# A nanobody against a cadherin domain of human Fat 4

The target was a cadherin domain of human Protocadherin Fat 4, a large cell-surface protein.

Target sequence: PPGDIFKSIVENIPIGTSVISVTAHDPDADINGQLSYTIIQQMPRGNHFTIDEVKGTIYTNAEIDREFANLFELTVKANDQAVPIETRRYALKNVTILVTDLNDNVPMF

Starting nanobody (VHH): QVQLQESGGGSVQAGGSLRLSCVASGSFTRILGADWYRQAPGKQRELVAGIYFLGGTNYGDFVKGRFTISRDNAKNTVYLQMDSLKPEDTAVYYCAAGFLDDDDDGYDYWGHGTQVTVSS

The site lay across the target's strands and adjoining loops. It mixed nonpolar side chains (Ile40, Met43, Leu71, Tyr90) with polar and charged ones (Gln41, Arg45, Glu73, Lys77, Asn94). Residues are numbered sequentially along each chain, not by an antibody scheme.

All structures and outcomes here were computed, and none was tested by experiment. Each mutant was built from the best design so far, called the reference, and its edits were kept only if it outranked that reference.

## CDR2 and the surrounding loops

F53M in CDR2 with G98P in CDR3 was predicted to be deleterious. The binder's Phe53 had only grazed target Glu73, and its Gly98 had brushed Gln41 and Arg45. The mutant could not be placed with confidence. Proline may have strained CDR3, but such faint contacts left the cause unclear.

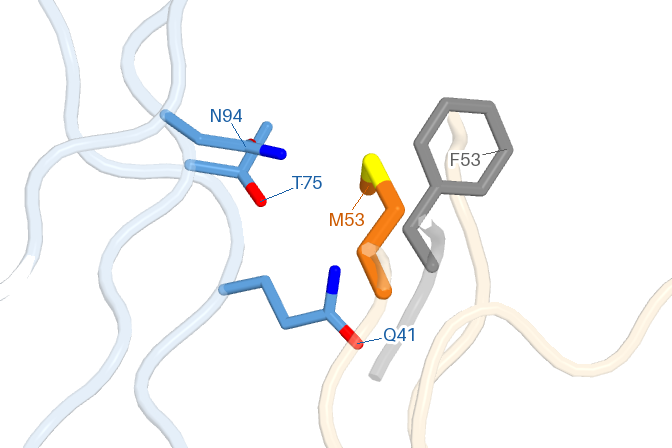
F53M near target Gln41, Thr75 and Asn94, with the old side chain gray, the new one orange and target residues blue. In every panel, a dashed line is a polar contact in that particular model; the description keeps to bonds found in a majority of the models.

F53I with the CDR3 edit D104G was expected to help, and this mutant became the reference. Unlike phenylalanine, Ile53 packed against target Asn94 and formed a backbone hydrogen bond to Glu73. Gly104 lightly touched the target where aspartate had made no steady contact. Elsewhere, binder Asn58 gained a hydrogen bond to the backbone of target Leu71, though a few packing contacts disappeared. The smaller residues may have let both loops settle closer.

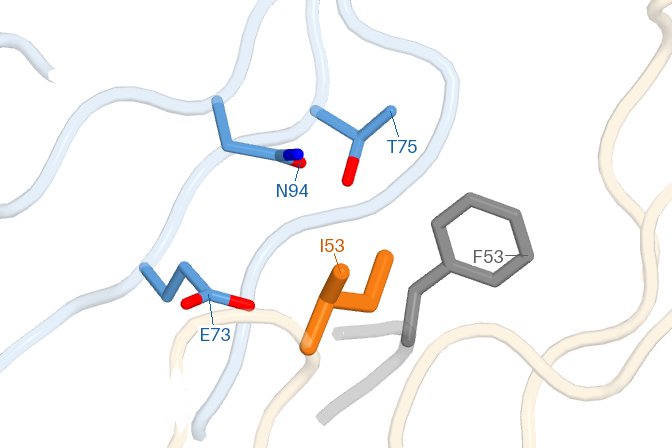
F53I beside target Glu73, Thr75 and Asn94.

The edits L32Y, L54F, D101G and G106K, spanning all three CDRs, were expected to hurt badly. In the reference, binder Leu32 rested on target Gln41, and Leu54 lay against Glu73 and Asn94. No reliable pose remained. The new rings may have crowded these spots, and Lys106 may have been too long for its place beside target Ile40.

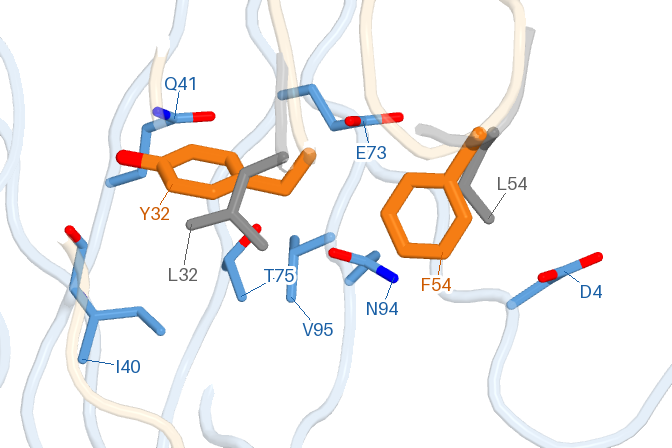
L54F and L32Y overlaid on the reference pose, near target Asp4, Ile40, Gln41, Glu73 and Asn94.

Combining G33N and A34W in CDR1 with F99W and G106R in CDR3 was predicted to be strongly deleterious. The binder's Gly33 had made backbone hydrogen bonds to target Gln41 and Arg45, while the other three positions touched only lightly. Every edit added bulk, a plausible reason why no convincing complex emerged.

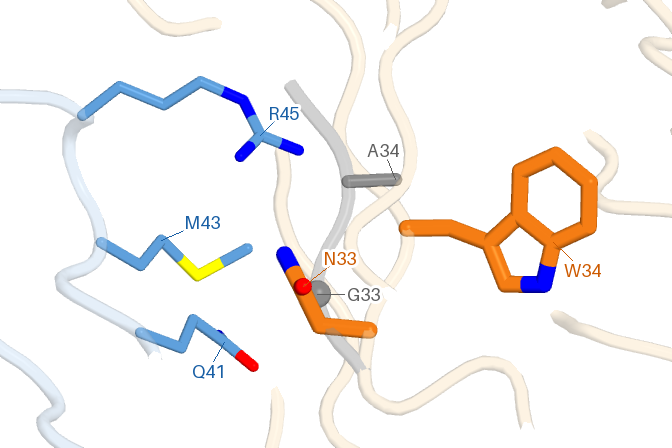
G33N and A34W near target Gln41, Met43 and Arg45.

A mutant carrying A34S, I53R, D103Y and G104D was expected to hurt binding. Binder Arg53 kept the backbone bond to target Glu73 but packed on Leu92 instead of Asn94, and neighbouring Leu54 lost its hold on Glu73. In CDR3, the backbone bond to target Lys77 passed from position 103 to Asp104, leaving Tyr103 without a steady partner. Ser34 made only light contact. The loosening of CDR2 may explain the decline.

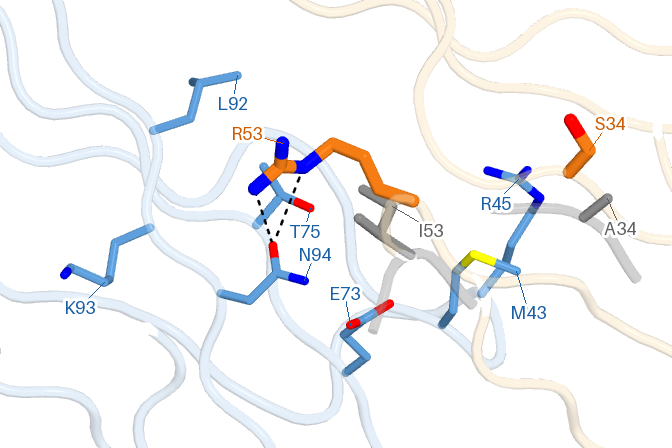
I53R and A34S with target Met43, Arg45, Glu73, Leu92 and Asn94.

For Y52L with G98Q, the prediction was strongly deleterious. The binder's Tyr52 had spanned target Met43, Leu71 and Glu73, whereas leucine reached Gln41 and gave up Leu71. Gln98 gained a hydrogen bond to the backbone of target Ile40, but the backbone bonds from binder Gly33 to Arg45 and Ile53 to Glu73 vanished. A broad ring probably suited this patch better, although Gln98 could also have displaced the binder.

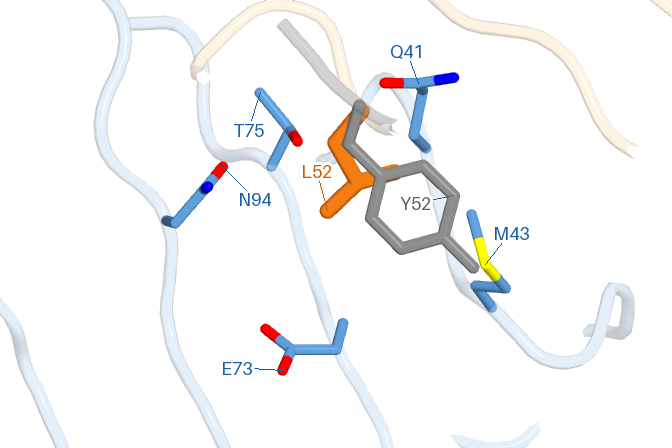
Y52L near target Gln41, Met43 and Glu73, with the old binder overlaid on the new pose.

## CDR3 and the patch from Ile40 to Arg45

I53R, D103Y and G104D, now joined by D108R, were expected to hurt severely. Binder Asp108 had formed a salt bridge with target Arg45, and the mutant had no dependable pose. The first three edits had retained a pose alongside A34S, which suggested that setting a positive charge against Arg45 did further damage.

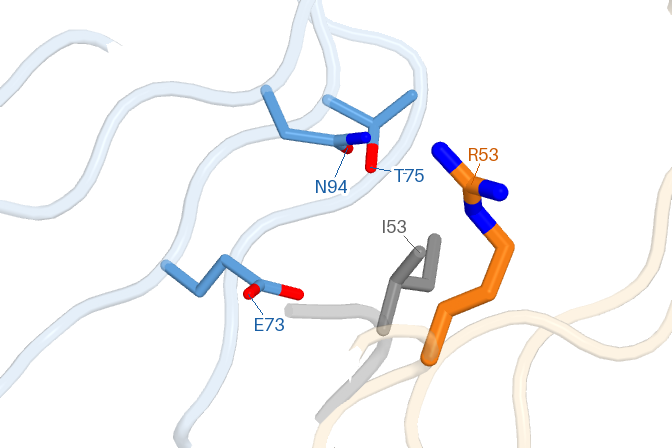
I53R overlaid on the reference pose, beside target Glu73, Thr75 and Asn94.

D105E and G106A, adjacent in CDR3, were predicted to be beneficial and were carried forward. Glu105 preserved the salt bridge to target Lys77 with a longer side chain. Ala106 packed against target Ile40, which glycine had scarcely reached. A methyl group plausibly filled a small nonpolar gap, though the two edits were not separated. The gain came despite binder Gly33 and Ala96 losing contacts with Arg45.

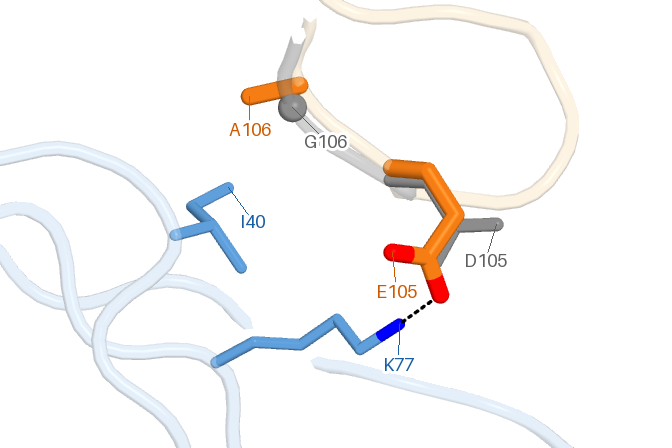
D105E and G106A with target Ile40 and Lys77.

Together, L32S, L54S, A96M and D108E were expected to help, and they entered the reference. The serines replaced leucine packing with hydrogen bonds, Ser32 to target Gln41 and Ser54 to Glu73, a sensible match for polar partners. Met96 reached target Met43 and Arg45, where alanine had only skimmed Arg45, and Glu108 kept the salt bridge. The backbone of binder residues 102 and 104 also bonded to target Tyr90, while binder Gly33 and Asp35 lost contacts. No single edit could be credited.

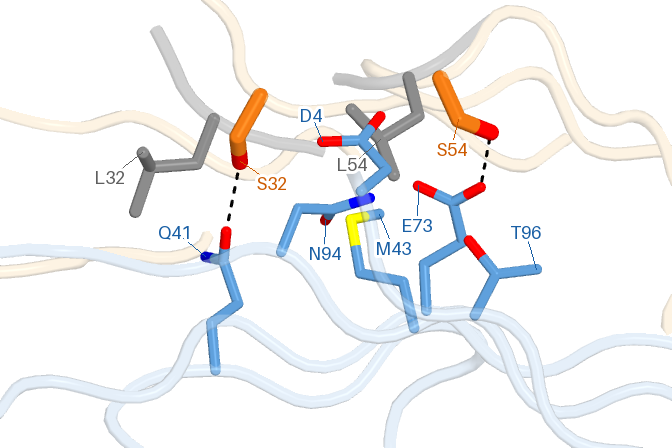
L54S and L32S among target Asp4, Gln41, Met43, Glu73 and Asn94.

## Contacts around Gln41, Leu71 and Glu73

S32Y with the CDR2 edit N58V was predicted to be highly deleterious, leaving no credible pose. Binder Ser32 had bonded to target Gln41. Asn58 had packed on target Ala69 and Leu71 while hydrogen bonding to the backbone of Asn70 and Leu71. A valine side chain cannot make those bonds, and tyrosine may have been too large at position 32.

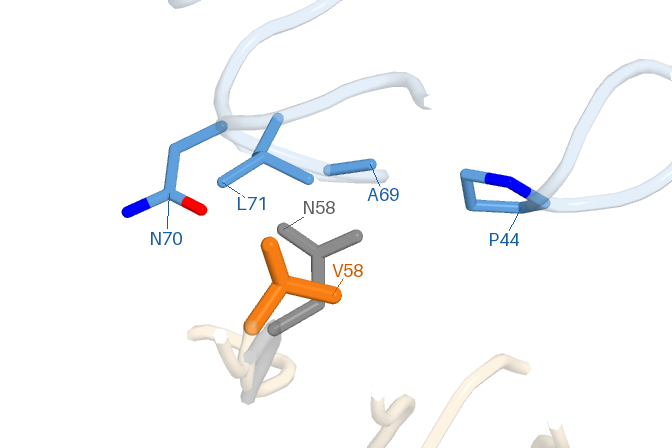
N58V overlaid on the reference pose, near target Pro44, Ala69, Asn70 and Leu71.

S32L, I53H, N58L and A106T were together expected to hurt greatly. The edits removed the hydrogen-bonding side chains at binder positions 32 and 58. They also altered the residues resting on target Asn94 (position 53) and Ile40 (position 106). The mutant's placement became uncertain. Since earlier references had tolerated Leu32, the loss of Asn58 was a likelier suspect.

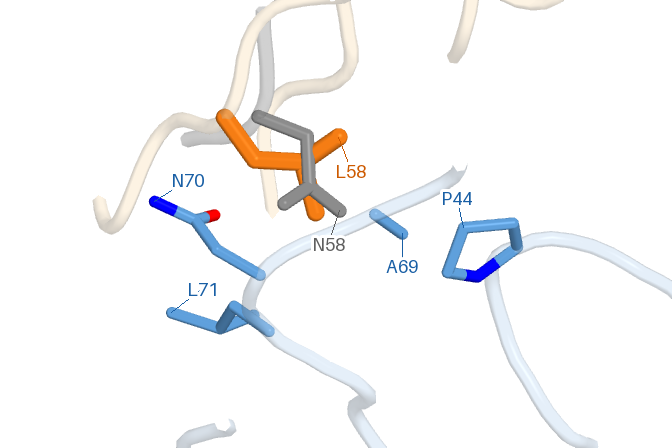
N58L overlaid on the reference pose, near target Ala69, Asn70 and Leu71.

The pair S32A and D102S was predicted to be deleterious. Without a hydroxyl, binder Ala32 merely grazed target Gln41, and binder Tyr107 also lost its backbone bond to that residue. Ser102 retained the backbone bond to target Tyr90. The contacts therefore pointed toward position 32, though they could not exclude an effect of the lost charge at 102.

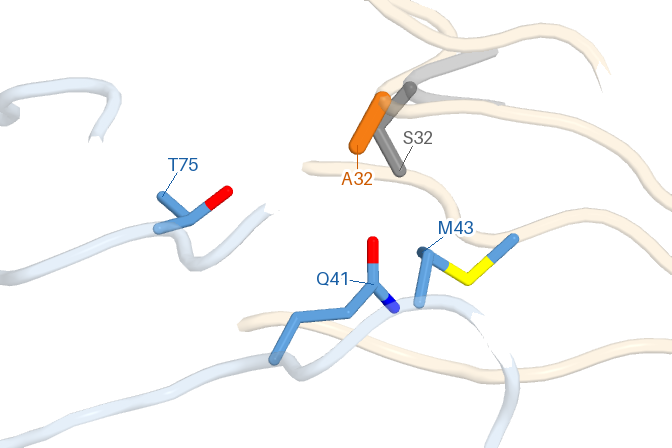
S32A beside target Gln41, Met43 and Thr75.

S54R and G56E, both in CDR2, were expected to hurt. Binder Arg54 replaced serine's single hydrogen bond with salt bridges to target Asp4 and Glu73, packing on Phe6 and a bond to Thr96. However, Glu56 put a negative charge near Glu73, where glycine had only brushed Leu71. Binder Leu47 and Met96 also lost packing on Phe68 and Arg45, respectively. Repulsion may have outweighed the new attractions.

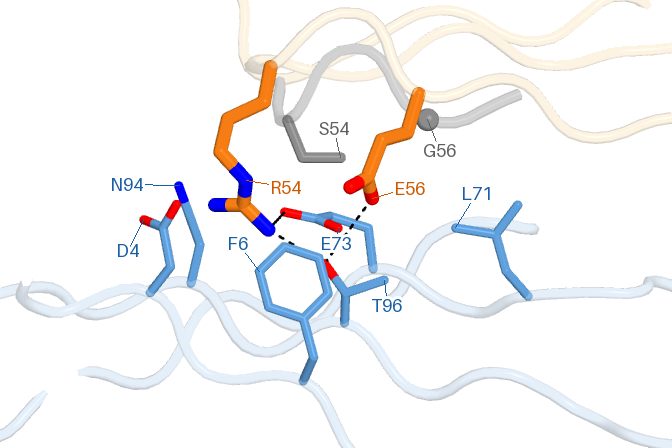
S54R and G56E among target Asp4, Phe6, Leu71, Glu73 and Thr96.

S54Q with E108Y was predicted to be neutral, so the reference stood. Binder Gln54 packed on target Asp4, Glu73 and Asn94 and hydrogen bonded to Glu73 and Thr96. Tyr108 traded the salt bridge for packing on target Gln41, Met43 and Arg45, plus a bond to the backbone of Gln42. Binder Met96 and Trp110 lost their packing on Arg45, so gains and losses may have cancelled.

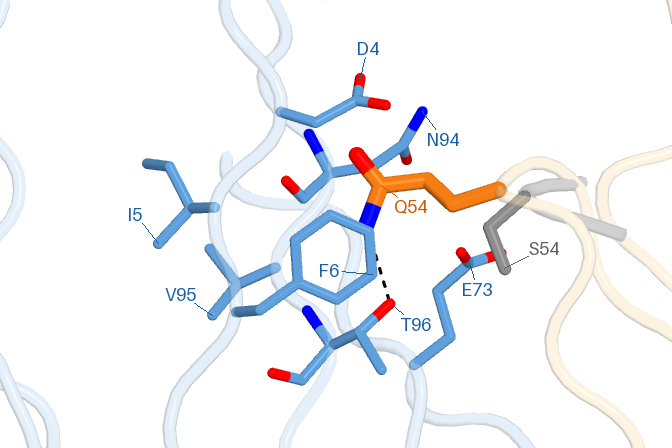
S54Q near target Asp4, Glu73, Asn94 and Thr96.

For T57P with N58D, the expected effect was to hurt sharply. Binder Thr57 had only skimmed target Asn70 and Leu71, while Asn58 bonded to their backbone. The mutant yielded no trustworthy pose. Aspartate resembles asparagine in shape but lacks its amide hydrogen-bond donor, and proline may have distorted the adjoining backbone.

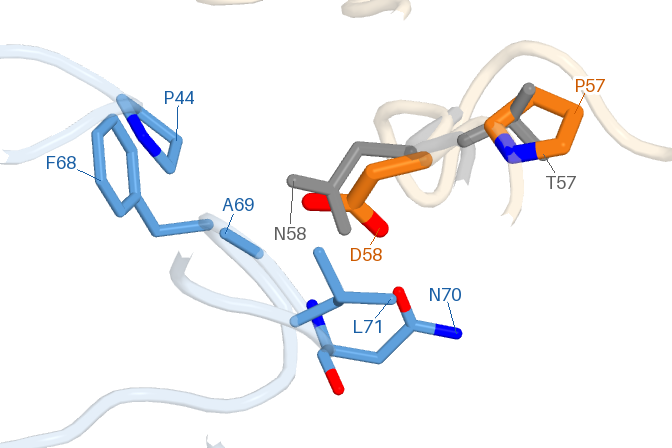
N58D and T57P overlaid on the reference pose, near target Phe68, Ala69, Asn70 and Leu71.

G56P with N58D was predicted to be severely deleterious, again without a reliable pose. Binder Gly56 had made only slight contact with target Leu71. The shared edit cast suspicion on losing the Asn58 amide, but both mutants also introduced a proline, so the cause remained an inference.

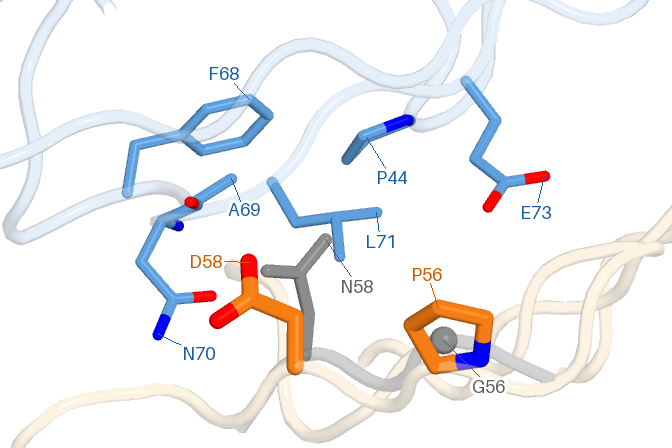
N58D and G56P overlaid on the reference pose, near target Ala69, Asn70, Leu71 and Glu73.

S54G with the CDR3 edit F99A gave a neutral prediction and was not kept. Binder Gly54 lost the hydrogen bond to target Glu73, and Ala99 touched Gln41 as faintly as phenylalanine had. Neither the hydroxyl at 54 nor the ring at 99 appeared essential.

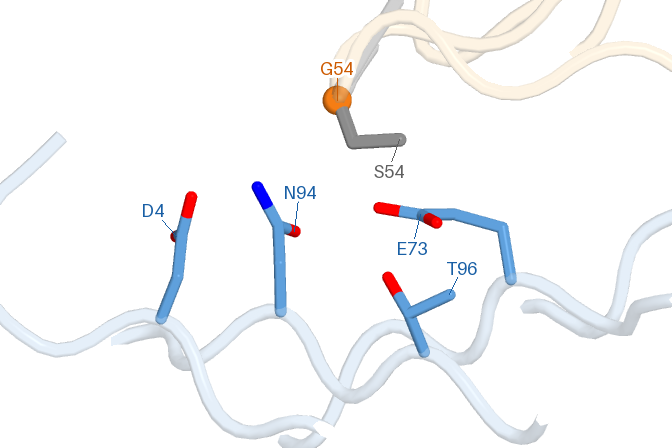
S54G beside target Asp4, Glu73, Asn94 and Thr96.

## The interface as a whole

The best design carried L32S, F53I, L54S, A96M, D104G, D105E, G106A and D108E. It was predicted to bind far better than the starting nanobody, with moderate confidence in the modelled interface.

Final sequence: QVQLQESGGGSVQAGGSLRLSCVASGSFTRISGADWYRQAPGKQRELVAGIYISGGTNYGDFVKGRFTISRDNAKNTVYLQMDSLKPEDTAVYYCMAGFLDDDGEAYEYWGHGTQVTVSS

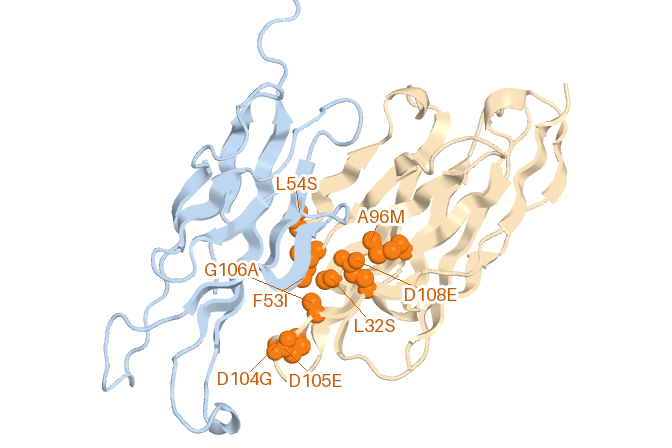
The final complex, with the target pale blue, the binder pale orange and side chains that differ from the start shown as orange spheres.

In CDR2, the predictions favored a broad aromatic residue at binder position 52 over target Met43, Leu71 and Glu73, isoleucine at 53 against Asn94, and asparagine at 58 to bond with the backbone of Asn70 and Leu71. Position 54 was permissive, accepting serine, glutamine or glycine.

Elsewhere, they favored a small hydrogen-bonding residue at binder position 32 for target Gln41, methionine at 96 against Met43 and Arg45, and alanine at 106 against Ile40. An acidic residue at 105 paired with target Lys77, and the CDR3 backbone, including Gly104, bonded to Lys77 and Tyr90. Target Arg45, flanked by the binder's framework residues Tyr37 and Trp110, accepted an acid or tyrosine at 108.

The predictions argued against replacing binder Asn58, adding bulk at 32 to 34 or 106, and placing proline at 56, 57 or 98. They also disfavored a positive charge facing target Arg45 or a negative one beside Glu73. Because every mutant combined edits, these preferences rested on patterns across mutants rather than on isolated substitutions.